# Changing a minibinder against DNA polymerase-3 subunit epsilon

The target was DNA polymerase-3 subunit epsilon from Roseobacteraceae.

Target sequence: MDVETAGYDIASICQIGLAFVGFDSSIVTYSAYIDPCTPFAAGNTRLHGIHAATVKNAPKFAEVLPDLRPVLEAYPLIQHSRYDEKAFDAACRLAGLQVLKPVWSDSVAIARQAWPELRGNGGYGLANLKKVLGLQFKHHDAGEDARAAAEVTLKAEASMGRKIRMLNTSQQLVFDFQ

Starting binder: MSEEERLALLEYLFVRRMRRRYRRAFREAGSDGDEEEYVASNFPIVSDDPEFNALPSNFRPRQATAAGR

The two are predicted to dock like this:
Amino acid sequence: MDVETAGYDIASICQIGLAFVGFDSSIVTYSAYIDPCTPFAAGNTRLHGIHAATVKNAPKFAEVLPDLRPVLEAYPLIQHSRYDEKAFDAACRLAGLQVLKPVWSDSVAIARQAWPELRGNGGYGLANLKKVLGLQFKHHDAGEDARAAAEVTLKAEASMGRKIRMLNTSQQLVFDFQ
Amino acid sequence: MSEEERLALLEYLFVRRMRRRYRRAFREAGSDGDEEEYVASNFPIVSDDPEFNALPSNFRPRQATAAGR
């Protein structure tokens, strides 16, 4: 999962991206535009290309969350930074909604196990991993960044010669890179 | 039902609910445009299947294979 925000307010989510990884390693991505009901900062718009006209008629976060929660709490969630978790928690609290209770996984921890040689050599940030792994590099789009985190995970599986379980269950014990 | 089939159903229901949400938002805005074009623009879906991407109006959720059931 990945999010884009309209401004410096971490709760100002304007796009949510999800990448669903199938058992055959196929990926389907979903992007959902959200009206944050806040002004857009020029710096943010320059990064992701989203501005007020983009989301003019989009639903608000509180209207979409009930449709998102069943999948977000049934699947293990992968993020490449704590920003997405913090943004989502802040948006839930602002809307007066219960914060999510998923099992969060960190693709940085996965990448560190697969490519220990990157320690001190560019590190494990998504930008460096995109370059090192030859992933497509696009401007910030929540669906694209969610896919990138999923692709990092799949490439780590291939490099280590083992599968990572992608299911949010109380029994997700086999795979723990944290 | 297998865990794979259960998760495929959950994704299918998610897509149905989200498309319904965006159709509702379009109608409430009273827009003059095309509802399906609005839904495709505000809730885009991209699959690894090139045939699916060539026919975005014909979304099918991923399903467990018959051998995986």
């Amino acid at each position: 999962m990945d999010v884009e925000t309209a401004g410096y307010d971490i709760a100002s989510i304007c796009q949510i991206g999800l990448a669903f990884v199938g058992f055959d390693s196929s990926i389907v991505t979903y992007s959902a535009y959200i009206d944050p009901c806040t002004p857009f900062a020029a710096g943010n718009t320059r990064l992701h290309g989203i501005h007020a006209a983009t989301v003019k008629n989009a639903p608000k976060f509180a209207e979409v969350l009930p449709d998102l929660r069943p999948v977000l709490e049934a699947y293990p969630l992968i993020q490449h930074s704590r920003y997405d978790e913090k943004a989502f928690d802040a948006a839930c609290r602002l809307a007066g909604l219960q914060v999510l209770k998923p099992v969060w996984s960190d693709s940085v921890a996965i990448a560190r196990q697969a490519w220990p040689e990157l320690r001190g050599n560019g590190g494990y940030g998504l930008a460096n991993l995109k370059k090192v792994l030859g992933l497509q590099f696009k401007h910030h789009d929540a669906g694209e960044d969610a896919r990138a985190a999923a692709e990092v995970t799949l490439k780590a599986e291939a490099s280590m010669g083992r599968k990572i379980r992608m299911l949010n269950t109380s029994q997700q014990l086999v795979f723990d890179f944290q | 039902m297998s865990e794979e089939e259960r998760l495929a159903l959950l994704e299918y229901l998610f897509v149905r609910r989200m498309r319904r949400r965006y159709r509702r938002a379009f109608r409430e805005a009273g827009s003059d445009g095309d509802e399906e074009e609005y839904v495709a623009s505000n809730f885009p879906i991209v699959s690894d299947d090139p045939e699916f991407n060539a026919l975005p109006s014909n979304f099918r959720p991923r399903q467990a294979t018959a051998a995986g059931r």

All structures and binding effects described here were computed, not measured.

## 1. Val46→Ile

Val46, in the binder's strand, formed backbone hydrogen bonds with target Thr29. With Val46→Ile, predicted affinity decreased. Ile46 made no lasting contact, and the binder shifted on the target. The extra bulk may have disturbed the pairing between their strands.

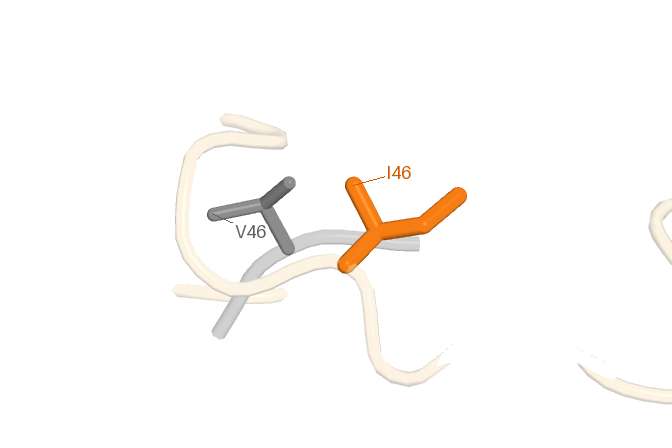
Val46→Ile, with the old binder overlaid on the new pose (old side chain gray, new orange); target residues are blue in close-ups, but none is near enough to appear here. Only one of the repeated predictions is pictured each time, with dashes for its possible hydrogen bonds; the discussion ignores those that don't recur across predictions.

## 2. Glu4→Asp and Asp48→Tyr

Glu4, in the binder's first helix, rested against target Phe23. Loop residue Asp48 packed and hydrogen-bonded with target Ile27 and formed a salt bridge to Arg147. This mutant was predicted to bind about as well as the parent sequence, the best design so far.

Asp4 still touched Phe23. Although the binder moved, Tyr48 kept the backbone bond to Ile27, packed against target Ile27, Thr29 and Arg147, and hydrogen-bonded to Glu144. These contacts may have offset the missing salt bridge.

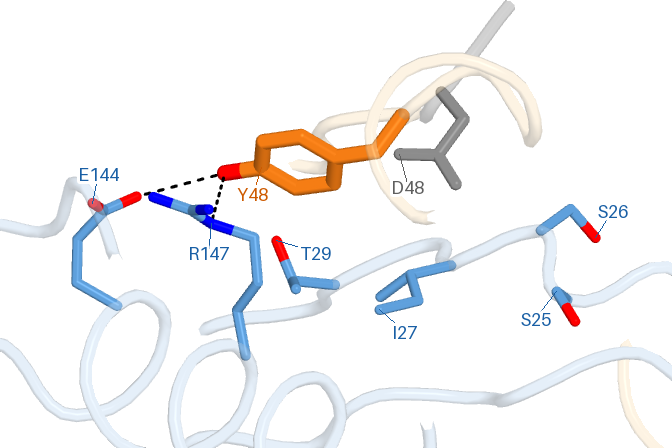
Asp48→Tyr, with target Ile27, Thr29, Glu144 and Arg147.

## 3. Leu7→Ile and Arg62→Phe

Leu7, in the first helix, packed against target Phe23 and Tyr75, while loop residue Arg62 touched target Val28 and hydrogen-bonded to Phe20's backbone. The computed verdict on this mutant was neutral. Ile7 retained both aromatic neighbors and Phe62 merely grazed target Tyr30, suggesting that Arg62's contacts were dispensable.

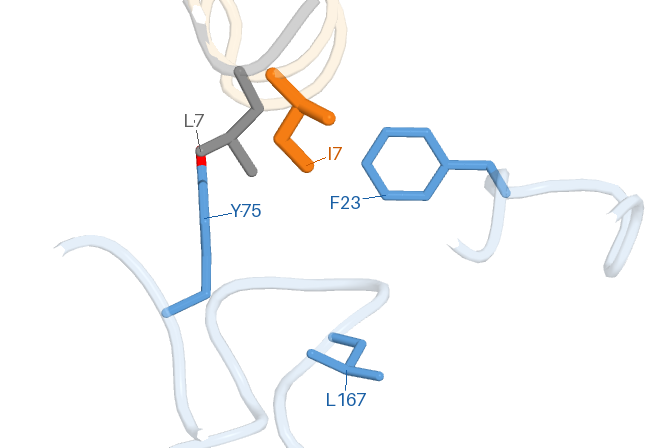
Leu7→Ile, with target Phe23, Tyr75 and Leu167.

## 4. Glu4→Ser

This change shortened and neutralized the binder side chain lying against target Phe23. It produced modelled binding equivalent to that of the parent sequence. Ser4 still reached Phe23, so the contact apparently needed neither length nor charge.

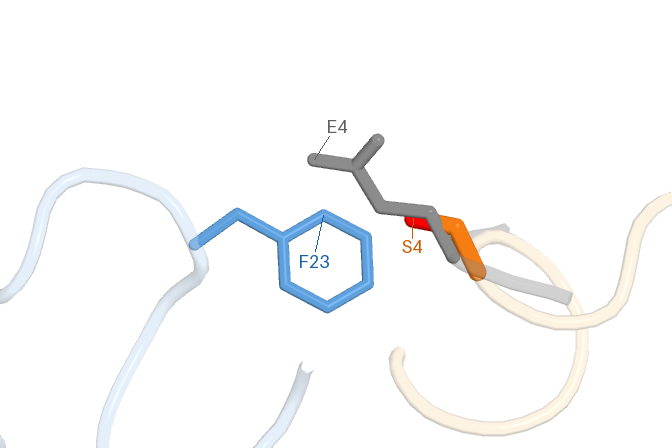
Glu4→Ser beside target Phe23.

## 5. Val15→Met and Tyr38→Arg

Val15, in the first helix, touched target Tyr30. Tyr38, in the second, packed against target Asn57 and hydrogen-bonded to its backbone. After these changes, expected affinity fell.

Met15 kept its contact, but Arg38 found no stable partner, and binder Asn42 and Pro44 lost their backbone bonds to target Tyr33 and Ser31. Losing the tyrosine may have loosened this stretch, although neither change was tested alone.

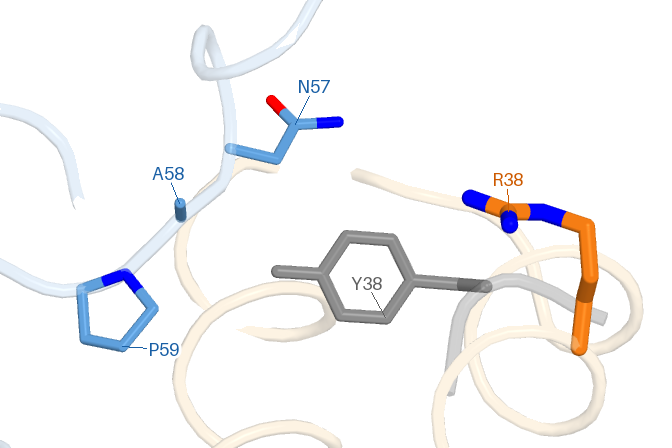
Tyr38→Arg, with target Asn57, Ala58 and Pro59.

## 6. Arg21→Lys and Tyr22→Met

Both first-helix residues packed against target Pro59. Arg21 also engaged target Glu63 and formed a salt bridge with Asp67, while Tyr22 hydrogen-bonded to the backbone of target Tyr33. Relative to the parent sequence, the mutant was predicted to bind worse.

Lys21 kept only the salt bridge. Met22 packed against target Ala32 and Pro59 but had no hydroxyl to offer Tyr33. Either change could have been responsible.

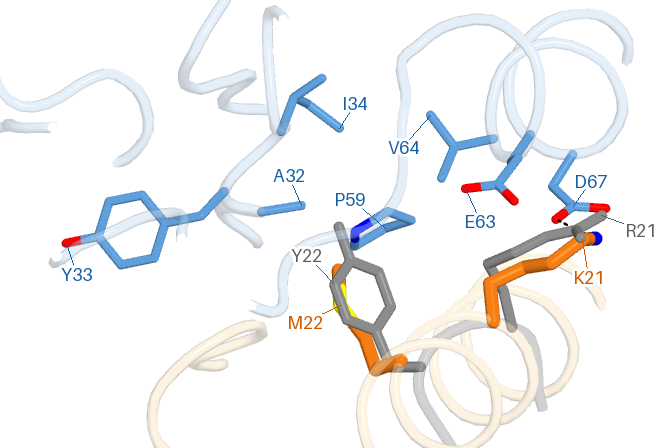
Arg21→Lys and Tyr22→Met, with target Ala32, Tyr33, Pro59, Glu63 and Asp67.

## 7. Phe43→Trp

Phe43, in the binder's strand, lay against target Tyr30 and Ala32. The calculation judged Phe43→Trp strongly detrimental. Trp43 held no persistent contact, the binder shifted, and binder Ala29 and Tyr38 lost contacts with target Asn57. The larger ring probably did not fit the space.

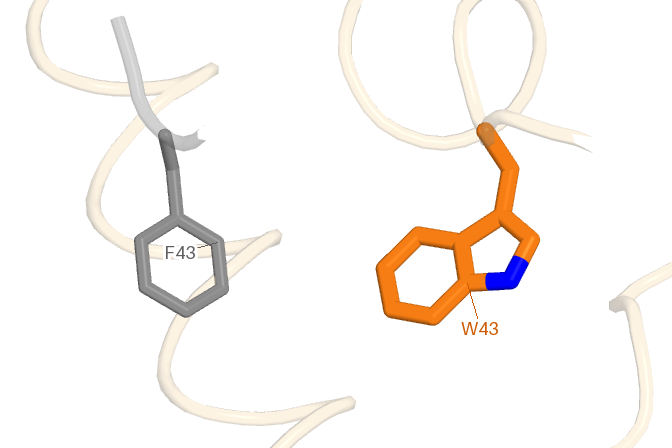
Phe43→Trp, with the old binder overlaid on the new pose and no target residue near enough to draw.

## 8. Tyr22→His

Binder Tyr22 linked target Pro59 with the backbone of Tyr33. Compared with the parent sequence, histidine here produced much looser predicted binding. His22 still touched Pro59 but lost the hydrogen bond, and binder Met18 no longer packed against target Leu68. Histidine was probably too short to reach Tyr33 and too polar to pack as well as tyrosine.

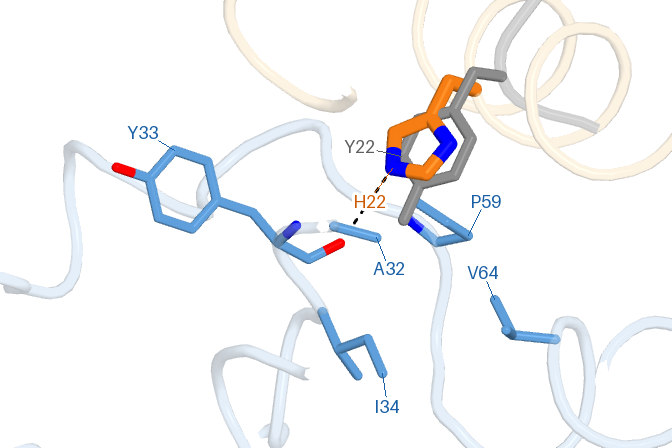
Tyr22→His, with target Ala32, Tyr33, Pro59 and Val64.

## 9. Glu4→Leu

This change placed a hydrophobic side chain at the binder's contact with target Phe23. Computed affinity held roughly steady. Leu4 packed against Phe23 while binder Leu7 lost its own contact with that ring, so one may simply have replaced the other.

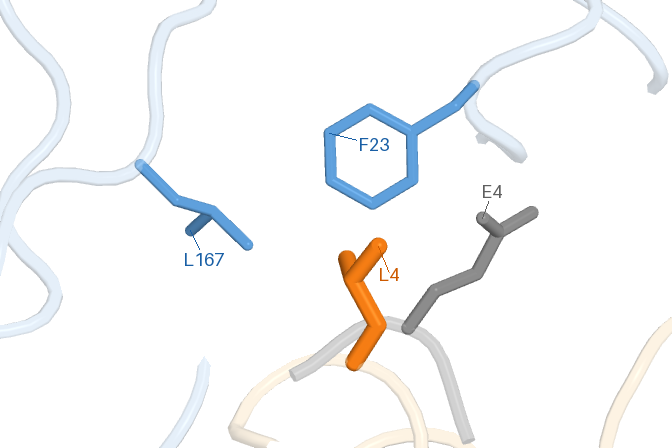
Glu4→Leu, with target Phe23 and Leu167.

## 10. Leu7→Phe

Binder Leu7 sat against target Phe23 and Tyr75. With phenylalanine there, the mutant was predicted to bind better than the parent sequence. Phe7 kept both neighbors and also reached target Phe20 and Val21, apparently filling this aromatic patch more completely than leucine or isoleucine. This mutant became the parent sequence.

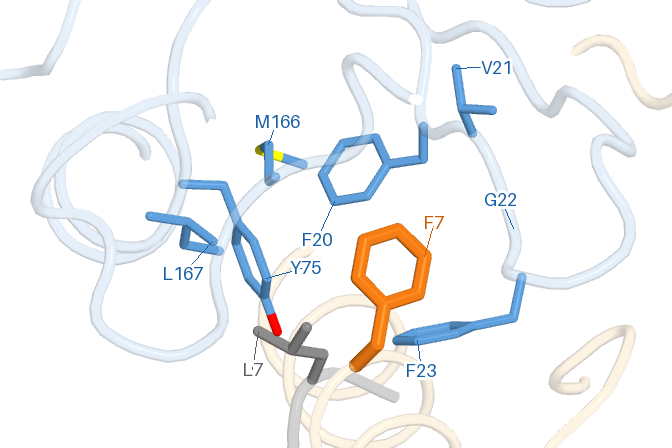
Leu7→Phe, with target Phe20, Val21, Phe23 and Tyr75.

## 11. Glu4→Ile and Tyr22→Leu

Binder Glu4 touched target Phe23, and Tyr22 now packed against target Ala32 as well as Pro59, still bonding to Tyr33. The predicted effect of the pair was unfavorable.

Ile4 kept its contact, but Leu22 retained only Pro59. Position 4 had tolerated varied side chains, making position 22 the likelier cause: like methionine and histidine, leucine failed to bond to Tyr33.

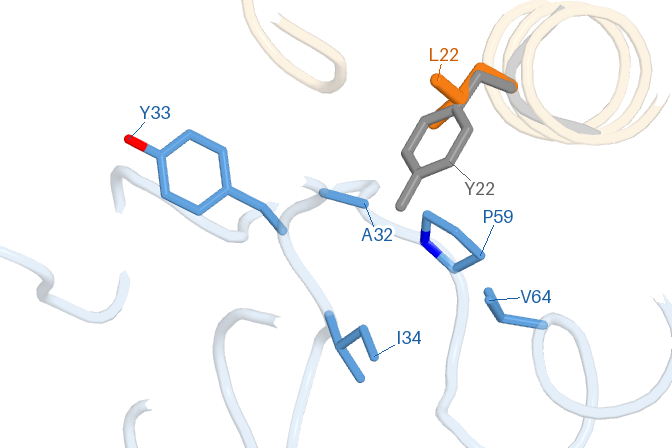
Tyr22→Leu, with target Ala32, Tyr33, Pro59 and Val64.

## 12. Asp48→Glu and Arg62→Trp

Binder Asp48 engaged target Ile27 and Arg147, while Arg62 contacted target Phe20, Ser26 and Val28. Together, the changes produced weaker modelled binding than the parent sequence.

Neither new residue kept a regular contact. The binder shifted, losing backbone bonds to target Ser31 and Tyr33. Both positions had accepted other replacements, so the disturbed strand pairing may have mattered more than either original side chain.

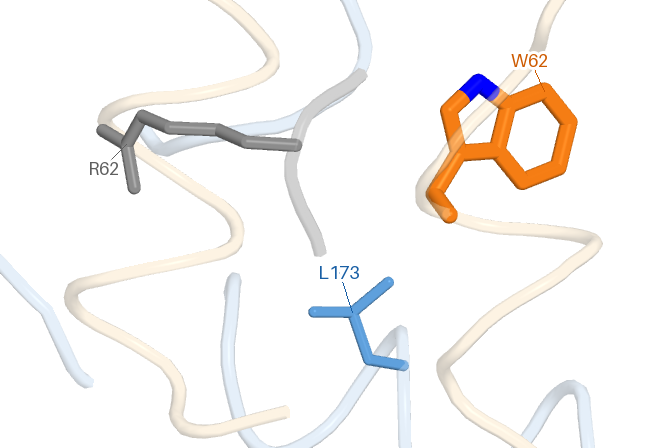
Arg62→Trp near target Leu173, with the old binder overlaid on the new pose.

## 13. Glu4→Ser and Pro44→Arg

Binder Glu4 touched target Phe23, while Pro44, in the strand, packed against target Ser31 and paired with its backbone. As a result of these changes, predicted affinity increased.

Ser4 stayed against Phe23. Arg44 preserved the pairing, added another hydrogen bond to Ser31 and formed a salt bridge with target Asp141. Because Glu4→Ser alone had been neutral earlier, the arginine probably supplied the gain. Both changes entered the parent sequence.

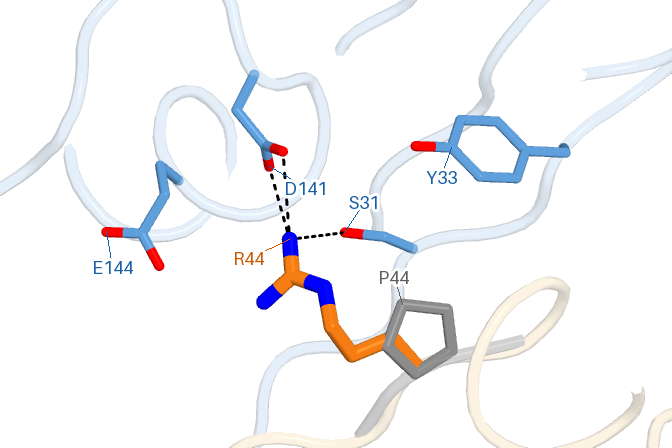
Pro44→Arg, with target Ser31, Tyr33, Asp141 and Glu144.

## 14. Glu3→Pro and Glu11→Gln

In the first helix, Glu3 touched target Phe23 and hydrogen-bonded to Tyr75. Glu11 packed against target Phe20 and Tyr30, hydrogen-bonding to the latter. The mutant was expected to bind much like the parent sequence. Gln11 reproduced glutamate's contacts, whereas Pro3 kept only Phe23, suggesting that the bond to Tyr75 contributed little.

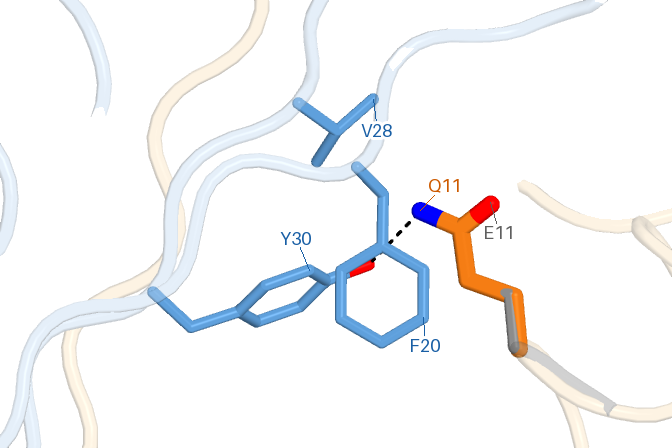
Glu11→Gln, with target Phe20, Val28 and Tyr30.

## 15. Arg21→Met and Phe43→Met

Binder Arg21 engaged target Pro59, Glu63 and Asp67, and Phe43 covered target Tyr30 and Ala32. The computed verdict was a large loss.

Met21 packed against target Pro59 and Val64 but gave up the hydrogen bond and salt bridge, while Met43 touched only Tyr30. Both the missing charge and the missing ring could have contributed.

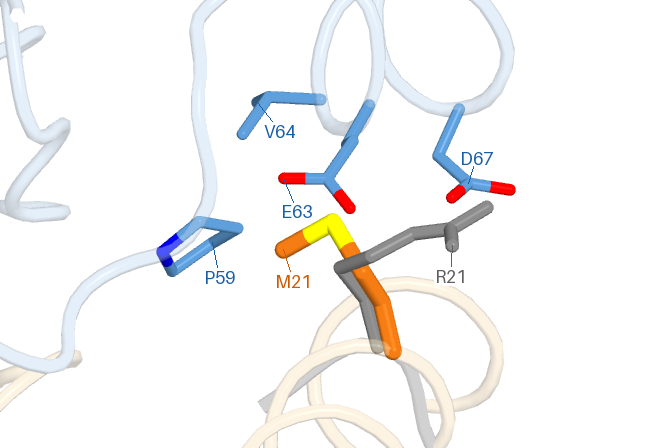
Arg21→Met, with target Pro59, Glu63, Val64 and Asp67.

## 16. Glu11→Gln

This mutant isolated the change at binder Glu11, beside target Phe20 and Tyr30. It produced essentially unchanged predicted binding. Gln11 kept the packing and the hydrogen bond to Tyr30, so an amide apparently served as well as a carboxylate.

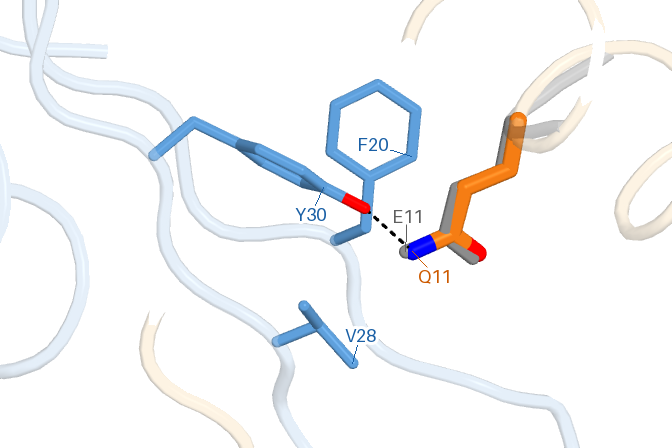
Glu11→Gln alone, with target Phe20, Val28 and Tyr30.

## 17. Glu11→Gln and Asp32→Ser

Binder Glu11 contacted target Phe20 and Tyr30, whereas loop residue Asp32 had no consistent partner. With both changed, expected affinity stayed about level. Gln11 again preserved its contacts and Ser32 gained none, suggesting that neither charge was needed.

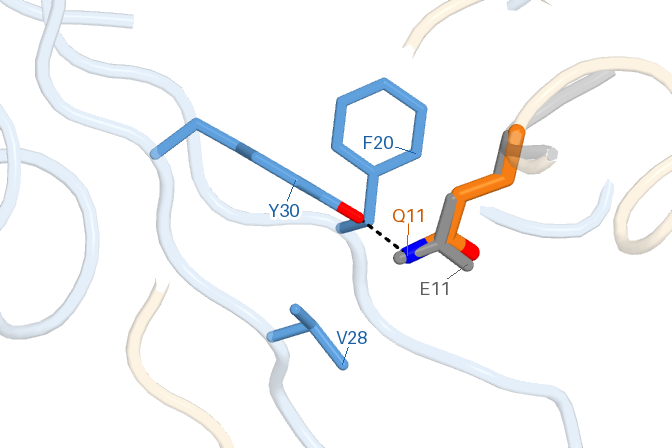
Glu11→Gln in the double mutant, with target Phe20, Val28 and Tyr30.

## What the predictions favored

Mutant 13 was the best design overall. It carried Glu4→Ser, Leu7→Phe and Pro44→Arg, had a confidently modelled interface, and was predicted to bind better than the starting binder.

Final binder: MSESERFALLEYLFVRRMRRRYRRAFREAGSDGDEEEYVASNFRIVSDDPEFNALPSNFRPRQATAAGR

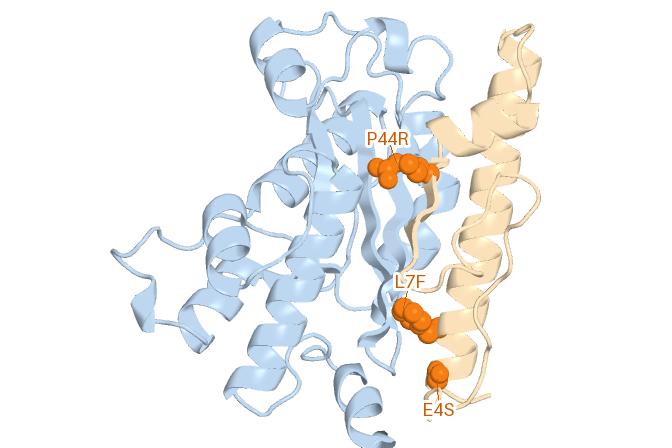
The final complex, with the target pale blue, the binder pale orange and the changed side chains as orange spheres.

Along the binder's first helix, the predictions favored phenylalanine at position 7 for the target's aromatic patch, arginine at 21 for target Glu63 and Asp67, and tyrosine at 22 to reach the backbone of target Tyr33. Position 11 accepted glutamate or glutamine as a partner for target Tyr30. Binder Phe14 and Met18 provided hydrophobic packing around target Leu68, although neither was varied.

In the binder's strand, the models favored backbone pairing with target Thr29 and Ser31, phenylalanine at 43, valine at 46, and arginine at 44 to reach target Asp141. Binder Tyr38, against target Asn57, also appeared worth keeping, while positions 3, 4 and 32 seemed permissive. The predictions argued against enlarging residue 43 or 46, giving up the hydrogen bonds of Arg21 and Tyr22, or disturbing the paired strands.